Binder mutations against a Levilactobacillus brevis DUF4767 protein

The target was the DUF4767 domain-containing protein from Levilactobacillus brevis.

Target sequence: MILHKKEWLLALFTVTTALGLADTTANAKTIWSFGNKMKTVRTAPKSIRGNWYGFGYSTDKHPLKLSVRKKGFVVPVKKHGKTVSKTLTYVKNWKTAYKGKLVPSVDLRKESHGWYYFSVNGNHWNISDNTFFTGMIQPVKYKHTTALAYYPITIEKKGKVLLLTKKKYNHPVYMSTKHLTIVNLYGGK

Starting minibinder sequence: MTKKERRAAPLFVNLYDLLEQYASADEEERAELRKAIGTLLKHDGFTPAQIARVKKKLRNGEYKPWLKYLRKNVDPEGIRKFLEELRKL

In silico complex, binder last:
């Protein structure tokens, strides 16, 4: 069926990407980001677009929705005790994020080894305590579908990263870092 | 990470990025970068006097030790300590 060929090729692409990663569970390869300049992304690649559910940190009580769109993110925020959605557009450069104040936006950058970096800019204090502020995301295969491997600035648990999934789970979901190269965005501690 | 650390992480990433750009910028762009850094610090609750002292150190080249420290101490504890020291200027 010609209509299903595109979906089959996307699944094959995801498997191929996963097979090109680091080889050890106990000692996942870790590299420094600041030796490699990240490239600003103004249009999200299709591989990370979608509605994703997961935990921003393993200690959070409830999953949150992250929507990655062609031109920006949609994130949950709390206003007067209610959770509502906020649309954030992609930043082109630091000058467009700062016009006498932090302009509400998201900084999406292509890193290396399949990772994309994101950081929410602007008046973060008005954004929900439980929203996705910053982190690294990468499309991966999870069971029979695509998920996003995700960690905030640093990995919370040795040998594991969180997953953001198309199906909502009421508990954190993890992936082994065995086949990933972990990009340490900051510091050699 | 605490909720405060999670909220501060995007601010810290932007501050470090602006400092790296400052190190390689000419004076015209450095003037604009000082304004952007000031805006970022104001959002984190720095007073005008604290921001003025930070801008003075930026003009005097005293940001270089900050970059050296940040490259080695970027975990949540390092971030917290750096901002505490920056407030004491």

All structures and binding outcomes here came from computation, not measurement.

The first mutant, with tyrosine in place of Arg7, was predicted to bind more weakly than the starting design, which remained the incumbent. Arg7, on binder helix 1, had formed a salt bridge with target Asp129. Tyrosine lacks the charge for that pairing, a likely cause, although the mutant could not be placed reliably on the target.

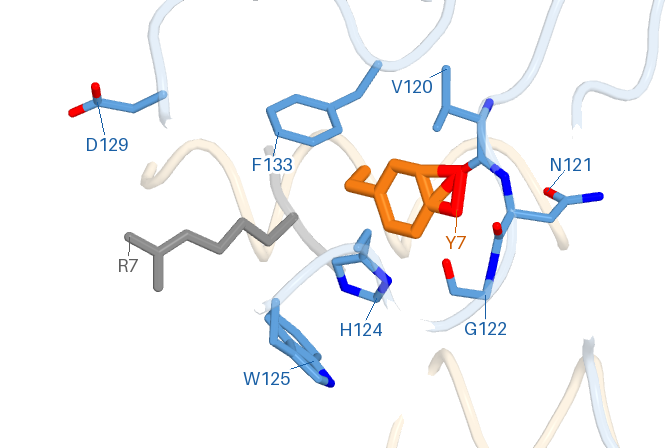
Tyrosine in place of Arg7, with the old side chain gray, the new one orange, and target residues including Trp125, Asp129 and Phe133 blue. Here and below, any dashes link polar atoms that lie close in one sampled model; the text follows the consensus of the predictions, so the two can differ.

Alanine in place of Leu33, with asparagine in place of Arg71, was also predicted to impair binding. Leu33 on helix 2 had rested against target Trp94, while Arg71 on helix 4 had only grazed target Gly187 and Gly188. Alanine probably covered the tryptophan less well, but no dependable complex emerged, and neither mutation was tested alone.

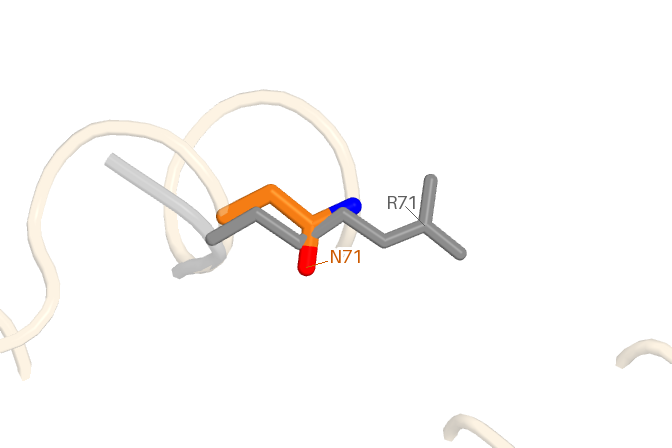
Asparagine in place of Arg71, overlaid on the incumbent's pose, with no target residue near enough to draw.

A mutant with lysine in place of Asn14 and isoleucine in place of Thr39 was predicted to bind far more tightly, and became the incumbent. On helix 1, Lys14 kept the asparagine's hydrogen bond to target Asn121 and added one to Ser119, a salt bridge with Asp107 and packing against Trp125. On helix 2, where threonine had met target Lys101, Ile39 also covered Tyr98, Gly100 and Leu102. Binder Val13 lost its contact with target Tyr117. Both the longer polar reach and the larger hydrophobic surface could have contributed.

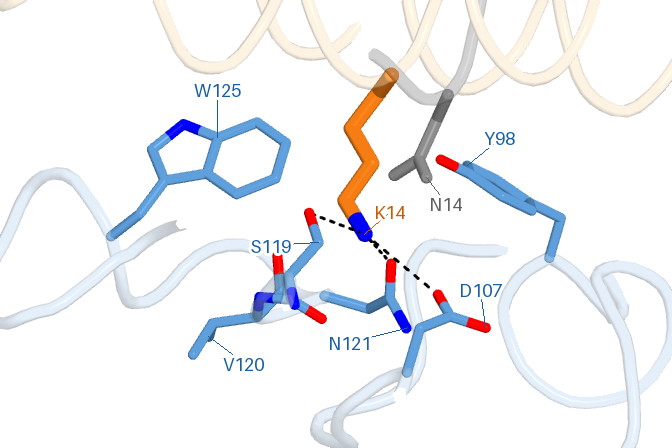
Lysine in place of Asn14, with target Asp107, Ser119, Asn121 and Trp125.

Serine in place of Leu18 and arginine in place of Glu20 were together predicted to impair binding severely. In the incumbent, these helix 1 residues had lain against the target, Leu18 on Trp94 and Tyr98 and Glu20 on Ser33. The mutant's placement was uncertain, so lost hydrophobic cover for the two rings and the charge reversal both remained possible causes.

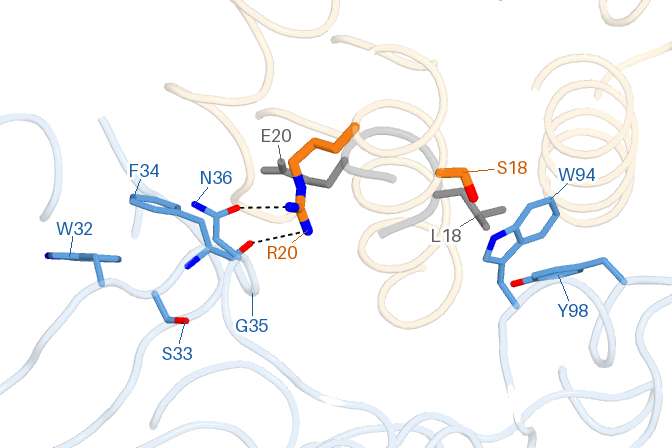
Serine in place of Leu18 and arginine in place of Glu20, with target Ser33, Phe34, Trp94 and Tyr98.

With tyrosine in place of Lys14 and methionine in place of Gln21, predicted binding was again far weaker. Tyrosine could not reproduce the lysine's salt bridge to target Asp107, nor methionine the glutamine's hydrogen bond to target Trp94. Removing these polar links from helix 1 may have been responsible, but there was no trustworthy pose to inspect.

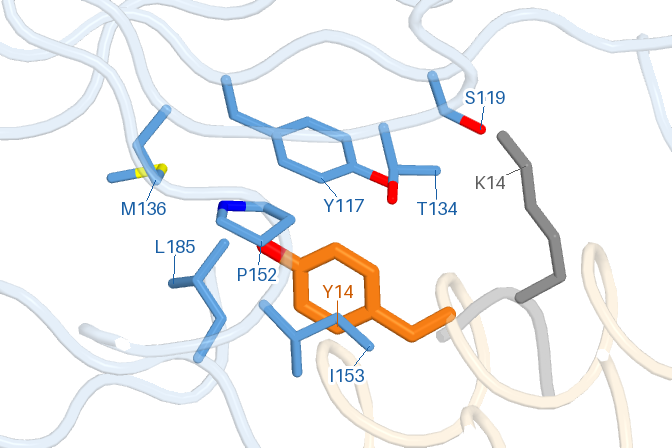
Tyrosine in place of Lys14, with target Tyr117, Ser119 and Ile153.

Methionine in place of Ile39, with arginine in place of Lys72, was predicted to impair binding. Met39 still met target Tyr98 and Lys101 but gave up Gly100 and Leu102, suggesting that branched isoleucine fitted this loop better. On helix 4, Arg72 brushed target Gly187, where lysine had had no stable partner. Elsewhere, binder Leu40 left target Tyr98, and binder Asp17 came near the like charge of target Asp107.

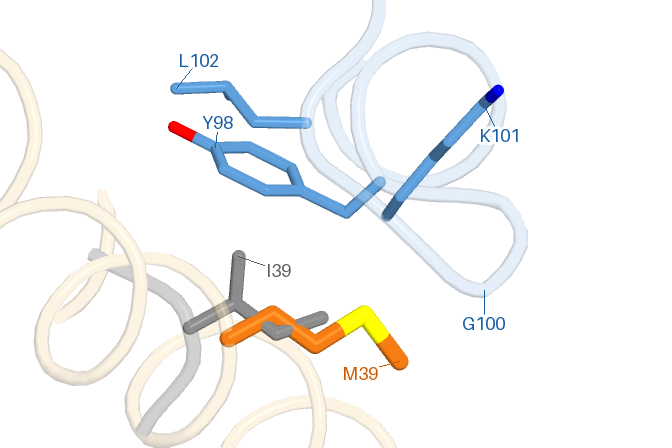
Methionine in place of Ile39, with target Tyr98, Gly100, Lys101 and Leu102.

Valine in place of Pro10 and leucine in place of Asp17 were predicted to improve binding, and both helix 1 mutations were carried forward. Val10 kept the proline's contact with target Phe133 but not Trp125. Leu17 exchanged the aspartate's target partners (a salt bridge to Arg109, a hydrogen bond to Ser33 and contact with Phe34) for packing against Met38 and Tyr117, and binder Val13 regained Tyr117. Hydrophobic burial, or a more regular helix without proline, may have outweighed further losses: binder Lys14's salt bridge, Gln21's hydrogen bond and Tyr16's contact with target Phe34.

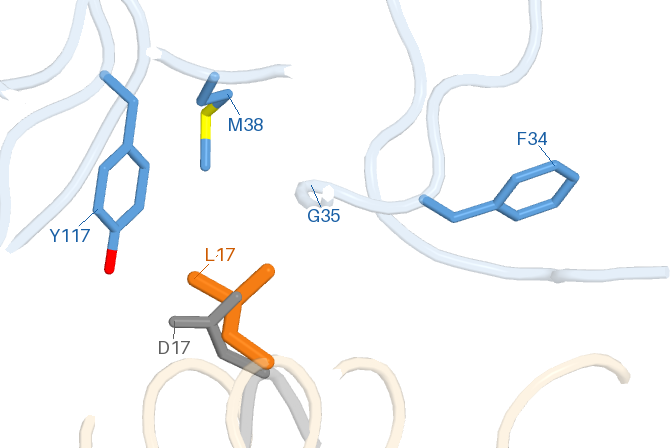
Leucine in place of Asp17, with the old binder overlaid on the new pose beside target Phe34, Gly35, Met38 and Tyr117.

The mutant with glycine in place of Arg6 and isoleucine in place of Lys72 was predicted to bind far more weakly. Arg6 on helix 1 had lain against target Tyr57 and paired with Asp60, whereas glycine only skimmed Tyr57 and Ile153, and the binder adopted a different pose. Position 72 made no lasting contact in either form. Loss of the arginine anchor seemed the likelier cause, though it was not isolated.

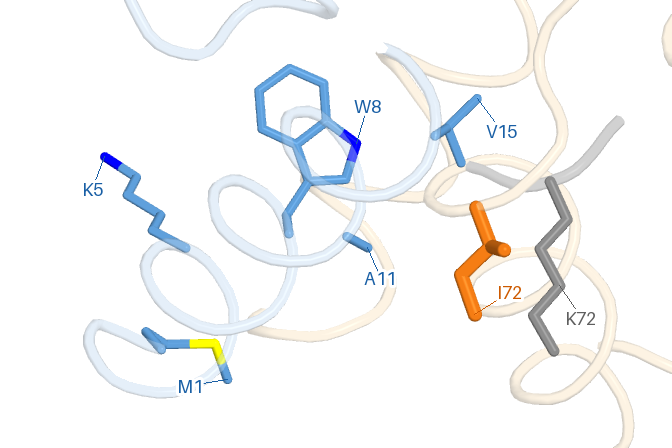
Isoleucine in place of Lys72, with target Lys5, Trp8 and Ala11.

Isoleucine in place of Glu29, on its own, was predicted to impair binding greatly. This helix 2 glutamate had made only glancing contact with target Trp94, and the mutant had no reliable pose. The contacts did not explain so large an effect.

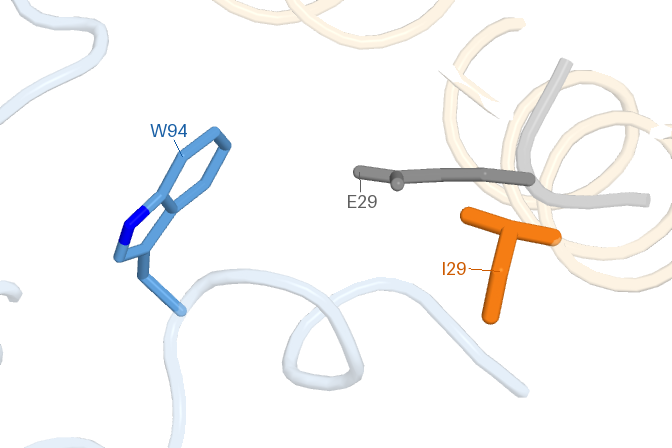
Isoleucine in place of Glu29, with target Trp94.

Methionine in place of Leu70 was predicted to improve binding, and this mutant became the incumbent. The leucine on helix 4 had had no consistent target partner, and methionine just reached target Tyr186 and Gly187. Its flexible chain may have settled better at the interface edge, but such light contact explained little.

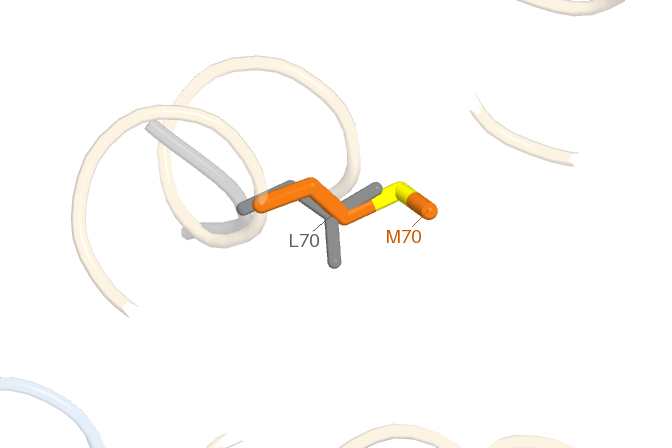
Methionine in place of Leu70, with the old binder overlaid on the new pose and no target residue near enough to draw.

Arginine in place of Lys68 left predicted binding about the same and was not kept. Neither side chain engaged the target steadily from helix 4, and the charge was conserved. Binder Arg6 lost its packing against target Tyr57 at no evident cost.

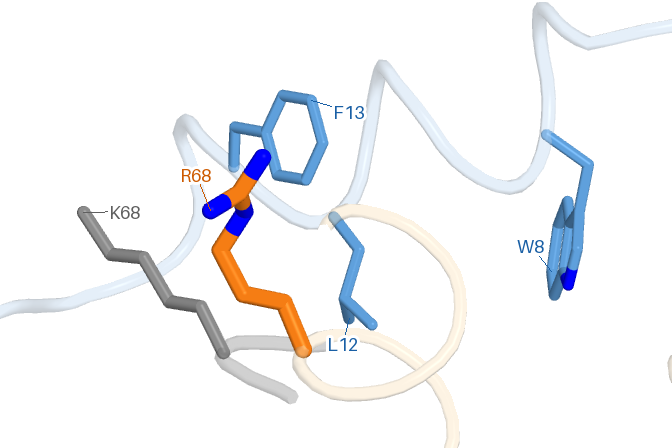
Arginine in place of Lys68, with target Trp8, Leu12 and Phe13.

Alanine in place of Ile39, with threonine in place of Lys81, gave a mutant predicted to bind far more weakly. Where isoleucine had covered the target loop from Tyr98 to Leu102, alanine scarcely reached Tyr98 and Gly100. The binder shifted, and its Leu40 met target Tyr98. Position 81 on helix 5 had no stable contact before or after, pointing to lost bulk at 39 as the probable cause.

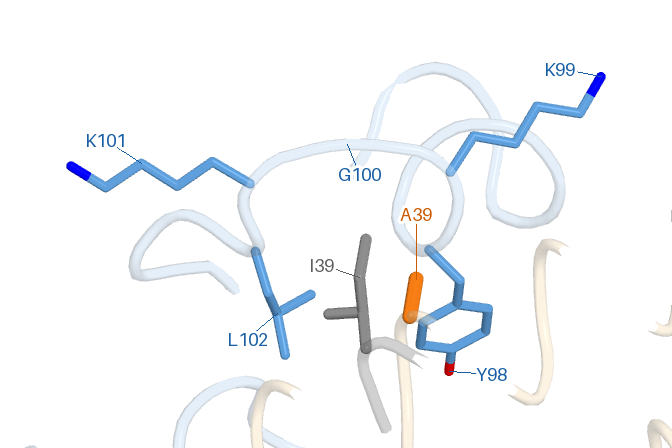
Alanine in place of Ile39, with the target loop from Tyr98 to Leu102.

Glutamate in place of His43 and serine in place of Val74 made little difference to predicted binding, so the incumbent stood. Glu43 on helix 2 retained target Leu102 and His124 but lost Gly122, including a backbone hydrogen bond, and Asn123. Ser74, in a loop, retained target Tyr186 but lost Gly187. Binder Arg71 gained contact with target Tyr186, perhaps compensating.

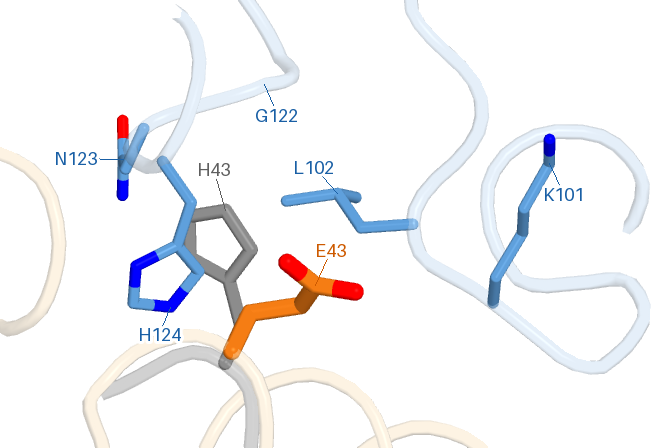
Glutamate in place of His43, with target Leu102, Gly122, Asn123 and His124.

Phenylalanine in place of Arg6 and isoleucine in place of Glu20 were predicted to impair binding. Phe6 kept target Tyr57 and added Phe133 and Thr134, but forfeited the salt bridge to Asp60. Glu20 had rested on target Phe34, while isoleucine only grazed Phe34 and Asn36. Binder Met1 also left target Tyr57. The added aromatic packing, even with a new salt bridge from binder Lys3 to target Asp129, apparently did not repay these losses.

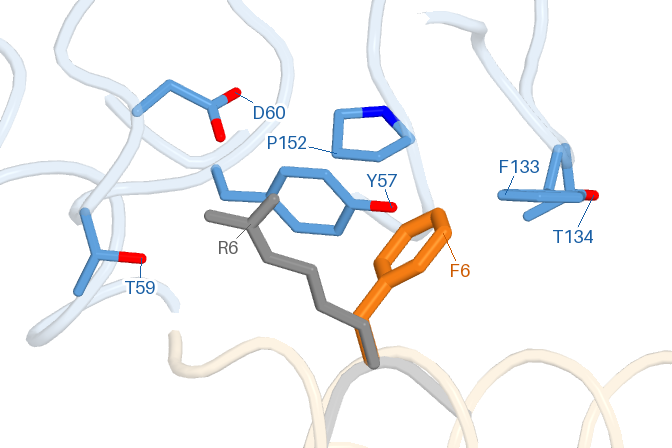
Phenylalanine in place of Arg6, with target Tyr57, Asp60, Phe133 and Thr134.

The single mutant with phenylalanine in place of Lys14 was predicted to bind far more weakly. In the incumbent, lysine had hydrogen-bonded to target Asn121 and the backbone of Val120. The ring lay against target Ser119 and Asn121 but could donate no such bonds, and a new pairing of binder Lys3 with target Asp129 did not rescue it. Since Lys14's salt bridge had already gone, this suggested that its hydrogen bonds mattered in their own right.

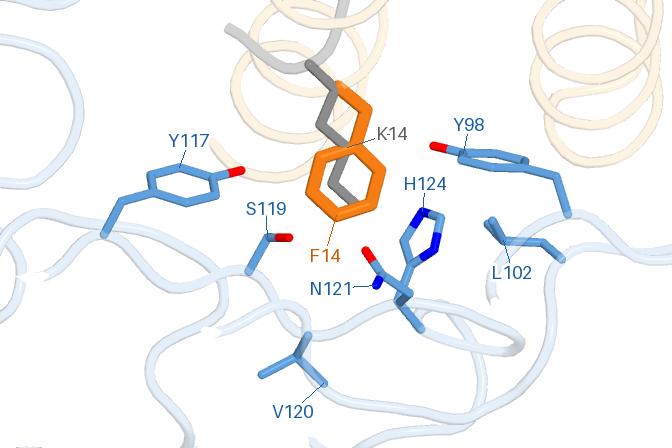
Phenylalanine in place of Lys14, with target Ser119, Val120 and Asn121.

Valine in place of Leu33 and asparagine in place of Ile39 were predicted to impair binding sharply. The shorter Val33 no longer held target Trp94. Asn39 hydrogen-bonded to the backbone of target Tyr98 and touched Tyr98 and Lys99, but abandoned Gly100, Lys101 and Leu102. As in the Ala39 mutant, the pose shifted and binder Leu40 met target Tyr98, consistent with helix 2 having lost its hydrophobic footing.

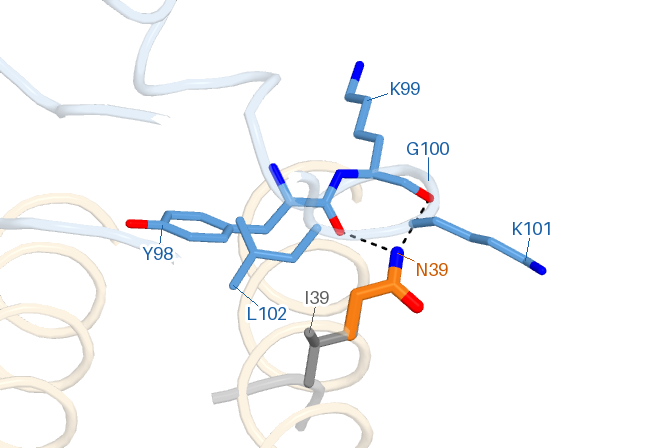
Asparagine in place of Ile39, with the target loop from Tyr98 to Leu102.

With methionine in place of Ala36 and isoleucine in place of Tyr69, the binder was predicted to bind more weakly. Met36 on helix 2 kept the alanine's contacts with target Trp94 and Tyr98 and added Lys95. Binder Leu18 gained target Trp94, but binder Glu32 lost target Lys95 and binder Arg6 lost target Tyr57. Methionine may have crowded a snug site. Alternatively, the mutation at 69, which had no steady target contact in either form, may have disturbed helix 4.

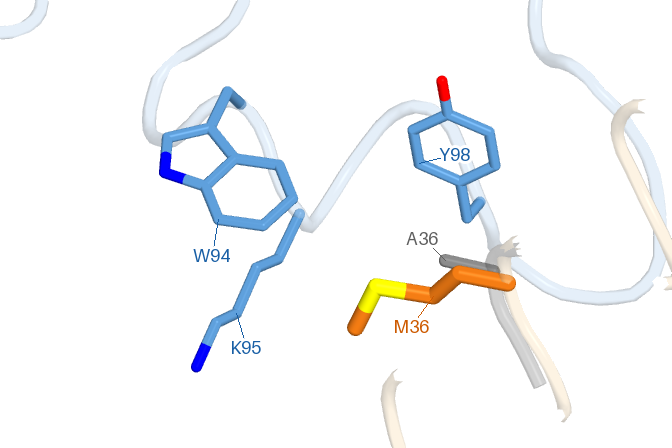
Methionine in place of Ala36, with target Trp94, Lys95 and Tyr98.

The best design overall combined Val10, Lys14, Leu17, Ile39 and Met70. It had a confidently modelled interface and was predicted to bind far more tightly than the start.

Final sequence: MTKKERRAAVLFVKLYLLLEQYASADEEERAELRKAIGILLKHDGFTPAQIARVKKKLRNGEYKPWLKYMRKNVDPEGIRKFLEELRKL

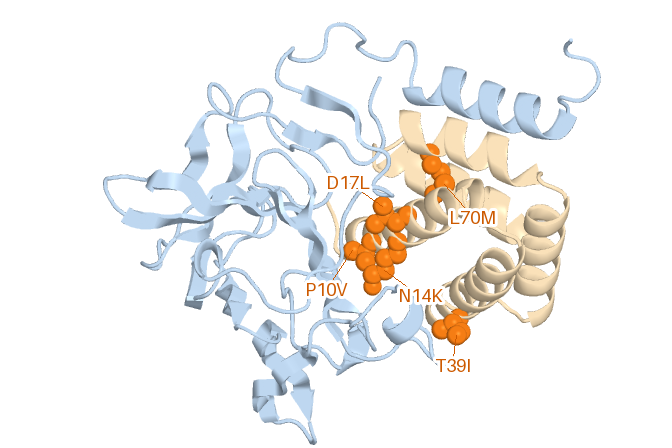
The whole final complex, with the target pale blue, the binder pale orange and side chains that differ from the start as orange spheres.

The predictions favored an interface carried by binder helices 1 and 2. On helix 1, they favored a long hydrogen-bond donor, lysine, at 14 for target Val120 and Asn121, and arginine at 6 for target Tyr57 and Asp60. Hydrophobic Val10, Leu17 and Leu18 faced target Phe133, Tyr117 and Tyr98, respectively. On helix 2, they favored branched, hydrophobic Ile39 against the target's Tyr98 to Leu102 loop, with Leu33 and a small Ala36 beside target Trp94. Methionine was preferred at binder position 70, while 43, 68 and 74 tolerated the substitutions tried. Many of these preferences rested on paired mutations. With that caution, the predictions argued against aromatic rings at 14, smaller, polar or unbranched side chains at 39, shortening Leu18 or Leu33, and removing the charges of Arg6, Arg7 or Glu29.